Interviewer: What is the target?

Designer: Shikimate kinase from an unclassified member of the Acidobacteriota. The binder is a nanobody.

Interviewer: The target sequence is: MEQSRIYLIGFMGAGKTTVGRRLAKKLGWKFIDLDREIERREGRRIAKIFRDEGEPYFRSLEQRCLRDIASSPRSVIALGGGTFIDPTNREVAEKSGLTVWLKVSFRTVADRVKIDGTRPKFGNEDQAEHLYQSREPYYALARLHVSTDTNSPESVANEIIGVIRKS

The starting nanobody is: EVQLVESGGGLVQPGGSLRLSCAASGGTSSIGIMGWFRQAPGKEREFVAAIDLSTGATAYADSVKGRFTISADNSKNTAYLQMNSLKPEDTAVYYCAKTYNPYSTDWGQGTLVTVSS

Modelled complex:
């Protein structure tokens, strides 16, 4: 098997963590959430990093952390929603593993946020939709595209495994 | 302020070809992604093709691979979508998109492509 790392890419609410855990379990691989790994290394929540140091500092941590974990064998890695936007991060991911865009419609994201019970204000829905639209072209650069709109996390994980095992 | 103007749409027979152009005005950056999305009546907008302006890397939806080719001319701030072997299911309004930084994307007004016998 040539692939020893799988990067899950997509907008918030695409199911990266849920699908990632299921996929890692099925493969017997470890699951890494990049944002959680950054927090572990910094000893701070990402929100506090942003407040204390700003976004450019966070992005530098993200880039370094991604570079380090790109050598971790047999890993499913969930990237943050902004990680794949940076061309340096994209290159690292593409050279070290299979990049998978978990596609989700904005409608589905909005519905999941409402059901979650933790809701952004609807005045922020326009901002969220704008961010969604601005990021979609970057995510589309991933090698594999898998829809999560109507599929269970289990079904999505099985689809990804099917693609990997056929190559 | 950046404006995107699509052109090249029209009516074509199945098996035919069209070349779409997307000209960006008001910006000079060669950084980011230019891409094409399409929306058929009653369907959600779907990804078609994208090109990373700085590296030249391209991506295509499975439904168009081998038939469509995206390219860019940074000196003209223009992206092109060559569409060959067109099928009736390619009928849609085609929208150009261009990013200028990780958080900002502009969209064109769309150009209609109709593939009909």
């Amino acid at each position: 098997m040539e692939q020893s790392r799988i990067y899950l890419i997509g907008f918030m609410g695409a199911g990266k963590t849920t699908v990632g855990r299921r996929l890692a379990k099925k493969l017997g691989w470890k699951f890494i959430d990049l944002d959680r790994e950054i927090e572990r290394r910094e000893g701070r929540r990402i929100a506090k990093i942003f407040r204390d140091e700003g976004e450019p500092y966070f992005r530098s941590l993200e880039q370094r952390c991604l570079r380090d974990i790109a050598s971790s064998p047999r890993s499913v890695i969930a990237l943050g929603g902004g990680t794949f936007i940076d061309p340096t991060n994209r290159e690292v991911a593409e050279k070290s593993g299979l990049t998978v865009w978990l596609k989700v419609s904005f409608r589905t994201v909005a519905d999941r946020v409402k059901i979650d019970g933790t809701r952004p204000k609807f005045g922020n829905e326009d901002q969220a939709e704008h961010l969604y639209q601005s990021r979609e072209p970057y995510y589309a650069l991933a090698r594999l595209h898998v829809s999560t709109d109507t599929n269970s996390p289990e079904s999505v994980a099985n689809e990804i495994i099917g693609v990997i095992r056929k190559s | 302020e950046v404006q995107l103007v699509e052109s090249g749409g029209g009516l074509v027979q199945p098996g035919g070809s069209l070349r779409l152009s997307c000209a960006a005005s008001g910006g000079t950056s060669s950084i980011g992604i230019m891409g094409w999305f399409r929306q058929a009546p009653g369907k959600e907008r779907e990804f078609v093709a994208a090109i990373d302006l700085s590296t030249g890397a391209t991506a295509y939806a499975d439904s168009v691979k081998g038939r469509f080719t995206i390219s860019a001319d940074n000196s003209k701030n223009t992206a092109y979508l060559q569409m060959n072997s067109l099928k009736p299911e390619d009928t849609a309004v085609y929208y150009c998109a261009k990013t200028y930084n990780p958080y900002s994307t502009d969209w064109g007004q769309g150009t209609l492509v109709t593939v009909s016998s």

Where do they meet?

Designer: On a mostly helical surface of the kinase, around target residues Q133 to L141. Numbering is sequential along each chain, with no antibody scheme. All structures and outcomes here are computed predictions of the interface rather than measurements.

Interviewer: The first trial mutates the binder's CDR3. Good or bad for binding: T105→I?

Designer: Good, with a large predicted gain. Threonine touches target S134 and hydrogen-bonds to its backbone. Isoleucine gives up that bond but lies against both Q133 and S134, while binder I33 loses contact with target L141. Covering this patch with a larger nonpolar side chain seems worth more than the bond. This becomes the working design.

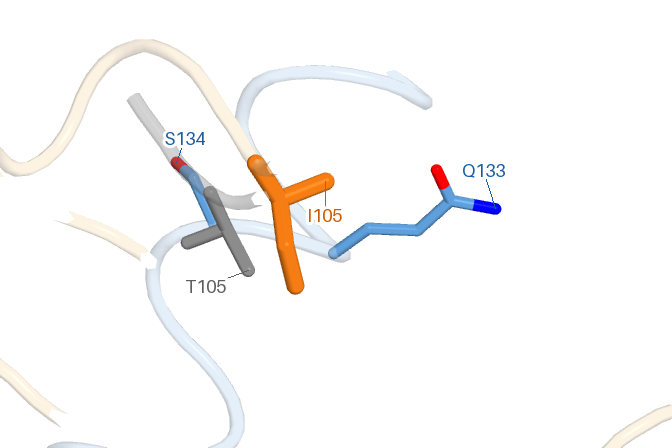
T105→I beside target Q133 and S134, with the old side chain gray, the new one orange and target residues blue. Dashes in these pictures mark polar contacts in a single prediction; a bond that most other predictions lack is treated as absent in the text.

Interviewer: What's the likely effect of Y103→D, also in CDR3?

Designer: Likely no real change. Tyrosine hydrogen-bonds to target E55, touches L131 and makes a backbone bond to S134. Aspartate exchanges these for a salt bridge with target R135, apparently an even trade. The working design keeps tyrosine.

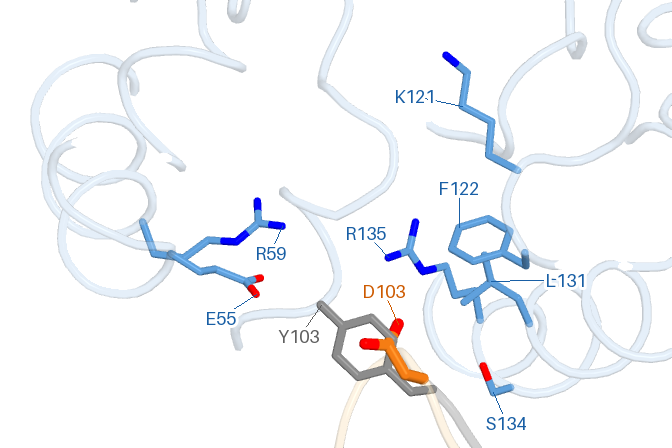
Y103→D with target E55, L131, S134 and R135.

Interviewer: What's the binding outcome of G32→A in CDR1?

Designer: No meaningful shift is predicted. Glycine only grazes target Y138 and alanine has no consistent contact, so little seems at stake. Glycine stays.

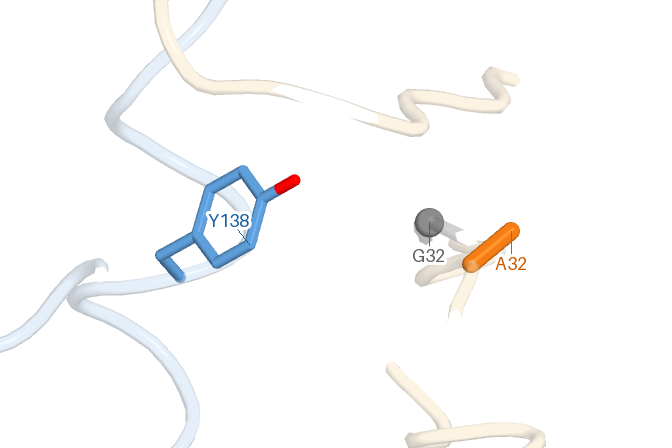
G32→A near target Y138.

Interviewer: Is N101→G/Y103→D, in CDR3, good or bad for binding?

Designer: Neither, in the prediction. Asparagine only brushes target S134 and Y138, whereas glycine makes a backbone hydrogen bond to Y138. D103 replaces the tyrosine's contacts with a backbone bond to target H130, and binder T99 gains contact with S134 and a bond to Y138. Gains and losses appear to cancel, and neither mutation is kept.

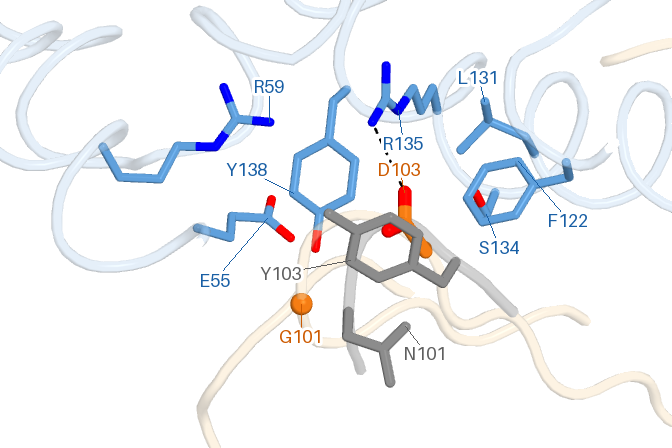
N101→G/Y103→D with target E55, L131, S134, R135 and Y138.

Interviewer: What's the likely effect of T99→S/I105→A, both in CDR3?

Designer: Likely a large loss in binding. Serine keeps threonine's contact with target Y138, reaches P137 and bonds to the S134 backbone. Alanine, however, hardly reaches Q133 and S134. Losing the isoleucine's bulk is a plausible cause, though the two mutations aren't separated. Both are dropped.

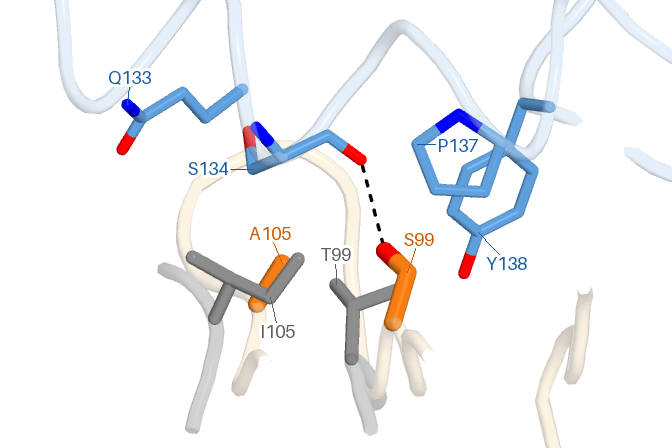
T99→S/I105→A with target Q133, S134, P137 and Y138.

Interviewer: What's the binding outcome of D52→V/Y103→E, in CDR2 and CDR3?

Designer: No meaningful predicted shift. Valine trades the salt bridge with target R90 for nonpolar contact with L141. Glutamate still touches L131, but puts a negative charge near target E55, where tyrosine made a hydrogen bond. The contacts don't fully explain why this costs nothing. The working design is unchanged.

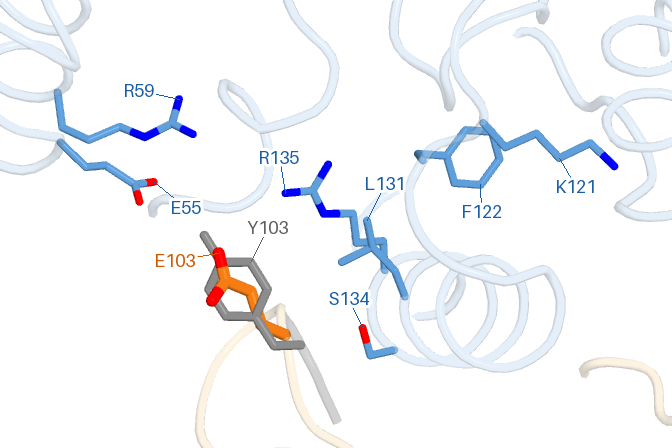
Y103→E with target E55, L131, S134 and R135.

Interviewer: Good or bad for binding: T99→V/I105→V?

Designer: Bad, by the prediction. V99 adds target S134 and P137 to the existing Y138 contact, but V105, one carbon shorter than isoleucine, retains S134 and loses Q133. That fits a need for reach at 105, although V99 could share the blame. Neither carries forward.

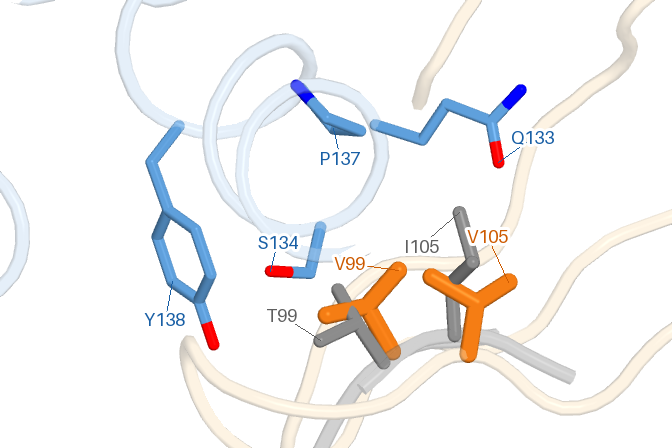
T99→V/I105→V with target Q133, S134, P137 and Y138.

Interviewer: What's the likely effect of Y103→S/S104→Y in CDR3?

Designer: Likely a loss in binding. S103 gives up the bond to target E55 and only skims H130, L131 and S134. Position 104 goes from a faint touch on S134 to faint touches on H130 and S134. The relocated ring seems to find nothing that replaces the old contacts, so both are discarded.

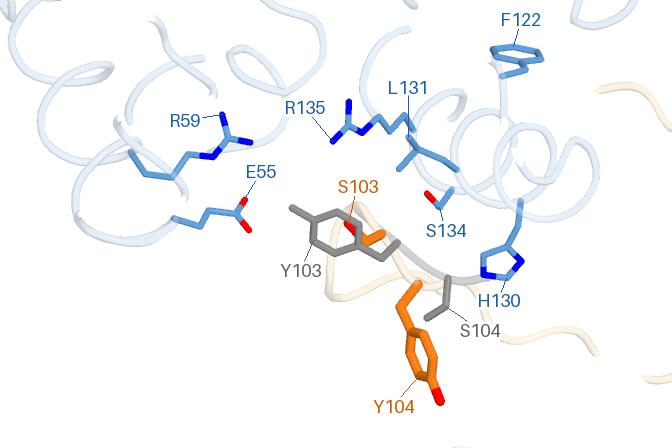
Y103→S/S104→Y with target E55, H130, L131 and S134.

Interviewer: What's the binding outcome of I33→V/I105→S, in CDR1 and CDR3?

Designer: A large predicted reduction. V33 meets target P137 and Y138 just as isoleucine does, but S105 leaves Q133 and S134 for H130. Binder P102 also loses target I85, and binder Y103 loses its bond to E55. I suspect the small, polar residue at 105 unsettles CDR3, though V33 may contribute. Both isoleucines stay.

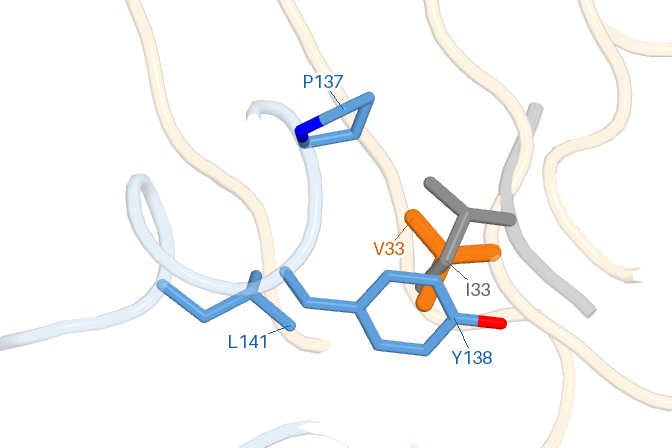
I33→V with target P137, Y138 and L141.

Interviewer: Is A59→Y, in CDR2, good or bad for binding?

Designer: Bad, with a large predicted loss. Alanine nestles against target A140 and L141. With tyrosine, the complex can't be modelled reliably, so there are no new contacts to interpret. The ring is probably too big for that space. Alanine remains.

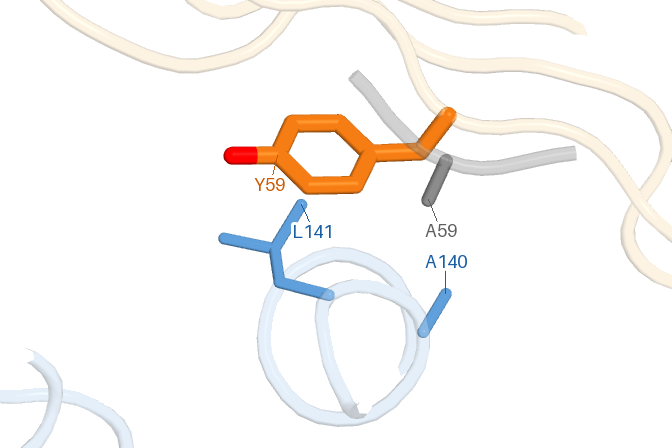
A59→Y beside target A140 and L141.

Interviewer: What's the likely effect of A57→R, also in CDR2?

Designer: Likely no real change. Alanine scarcely reaches target L141, while arginine lies against it, bonds to its backbone and forms a salt bridge with target E94. The contacts don't explain the flat result, though exposed salt bridges often add little because water competes for the charges. It isn't adopted here.

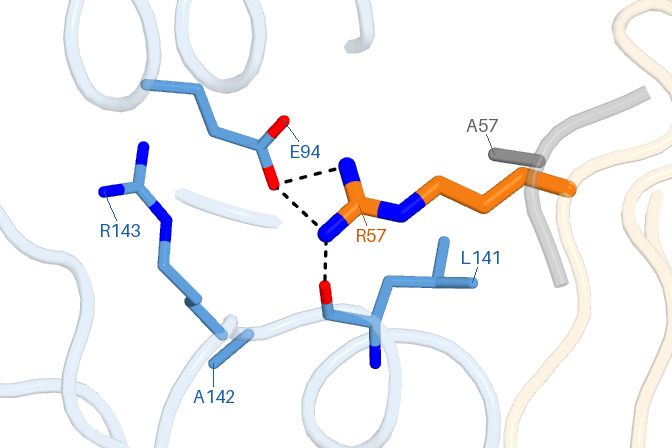
A57→R with target E94 and L141.

Interviewer: What's the binding outcome of P102→N in CDR3?

Designer: No meaningful shift is expected. Proline touches target I85 and R135, with backbone bonds to S134 and R135. Asparagine keeps the I85 contact and the S134 bond, and also hydrogen-bonds to R135. They seem to do similar jobs, and proline stays.

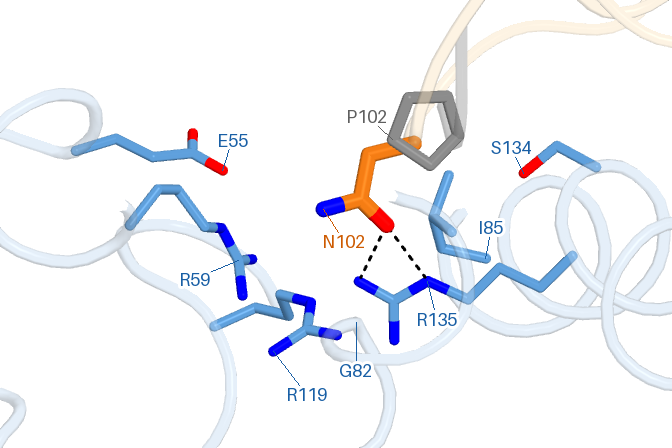
P102→N with target I85, S134 and R135.

Interviewer: Good or bad for binding: I33→F/A57→R?

Designer: Good, according to the prediction. Phenylalanine meets the same target residues as isoleucine, P137 and Y138, but offers a flat ring, which suits proline and tyrosine. R57 again reaches E94 and L141, though it sits near the positive R90, and binder E44 gains contact with target R107. Since A57→R alone changes little, the gain probably comes from F33 or the pairing. Both enter the working design.

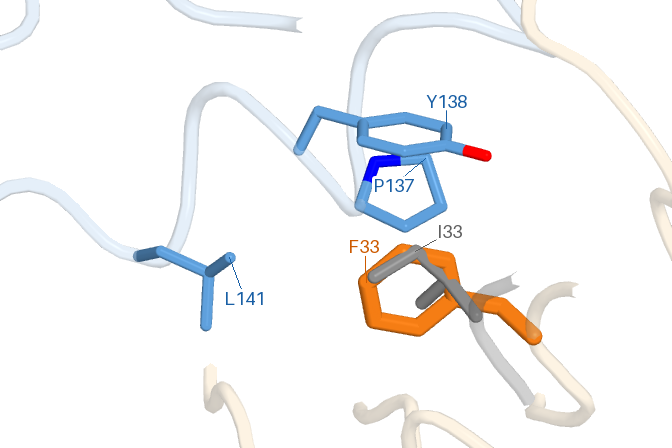
I33→F with target P137, Y138 and L141.

Interviewer: What's the likely effect of F33→W/Y103→D?

Designer: Likely a gain in binding. Tryptophan keeps target P137 and Y138, extends to S134 and hydrogen-bonds to its backbone, which phenylalanine's ring cannot do. D103 still touches L131 and forms a salt bridge with R135, but its bond to E55 gives way to an approach between like charges. In the binder's framework, F37 gains target Q133 and D62 pairs with target K103, while in CDR3, P102 loses I85 and I105 loses S134. Y103→D alone is neutral in an earlier background, which points to tryptophan without proving it. Both carry forward.

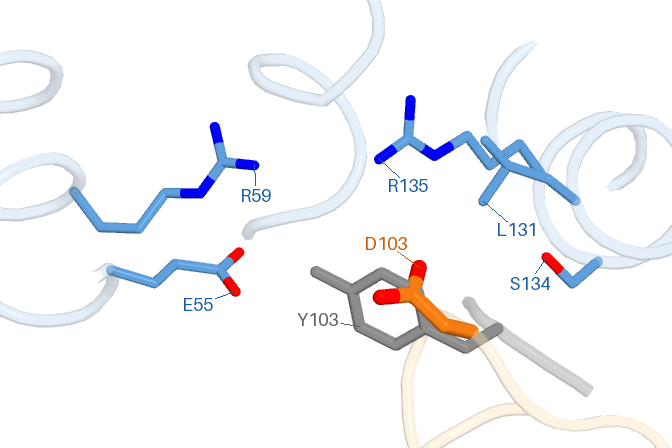
Y103→D with target E55, L131, S134 and R135.

Interviewer: What's the binding outcome of D52→E in CDR2?

Designer: A predicted improvement. Both acids form a salt bridge with target R90, but glutamate also rests against Y138. Its extra carbon seems to supply that contact without sacrificing the charge pair, although binder D103 loses target L131. The mutation is kept.

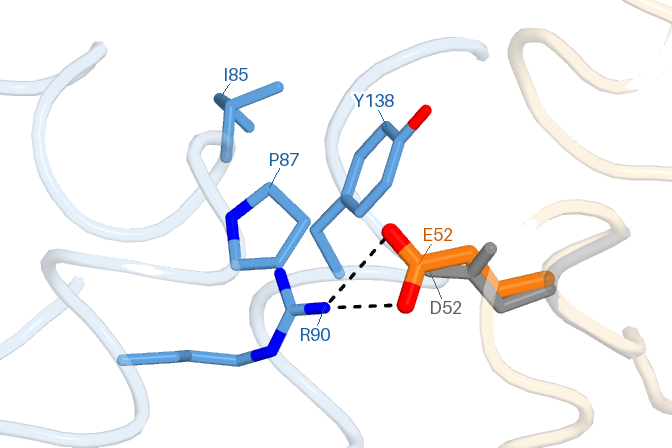
D52→E with target R90 and Y138.

Interviewer: Which design is best overall?

Designer: The one carrying I33→W/D52→E/A57→R/Y103→D/T105→I. Its interface is modelled with confidence, and it is predicted to bind far better than the start.

Its sequence is: EVQLVESGGGLVQPGGSLRLSCAASGGTSSIGWMGWFRQAPGKEREFVAAIELSTGRTAYADSVKGRFTISADNSKNTAYLQMNSLKPEDTAVYYCAKTYNPDSIDWGQGTLVTVSS

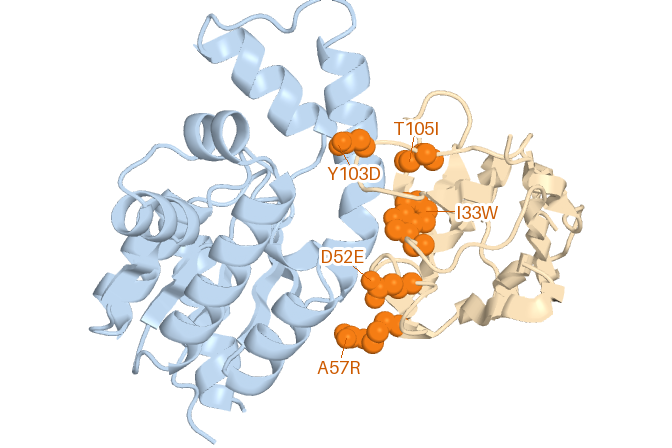
The whole final complex, with the target pale blue, the binder pale orange and side chains that differ from the start as orange spheres.

Interviewer: So what does this target want from a binder?

Designer: The predictions favor close coverage of target Q133, S134, P137, Y138, A140 and L141. That means a bulky nonpolar residue, isoleucine, at binder position 105, an aromatic at 33, preferably tryptophan, and a small residue at 59. Framework F37, F47 and W107 add aromatic contact. Glutamate at 52 serves both target R90 and Y138, while binder R57 and D62 pair with target E94 and K103, though an added salt bridge alone brings no predicted gain. Binder positions 32 and 102 tolerate the substitutions tried, and 103 accepts tyrosine or an acid. The changes to avoid are shrinking 105, putting a large ring at 59 and shifting the tyrosine from 103 to 104.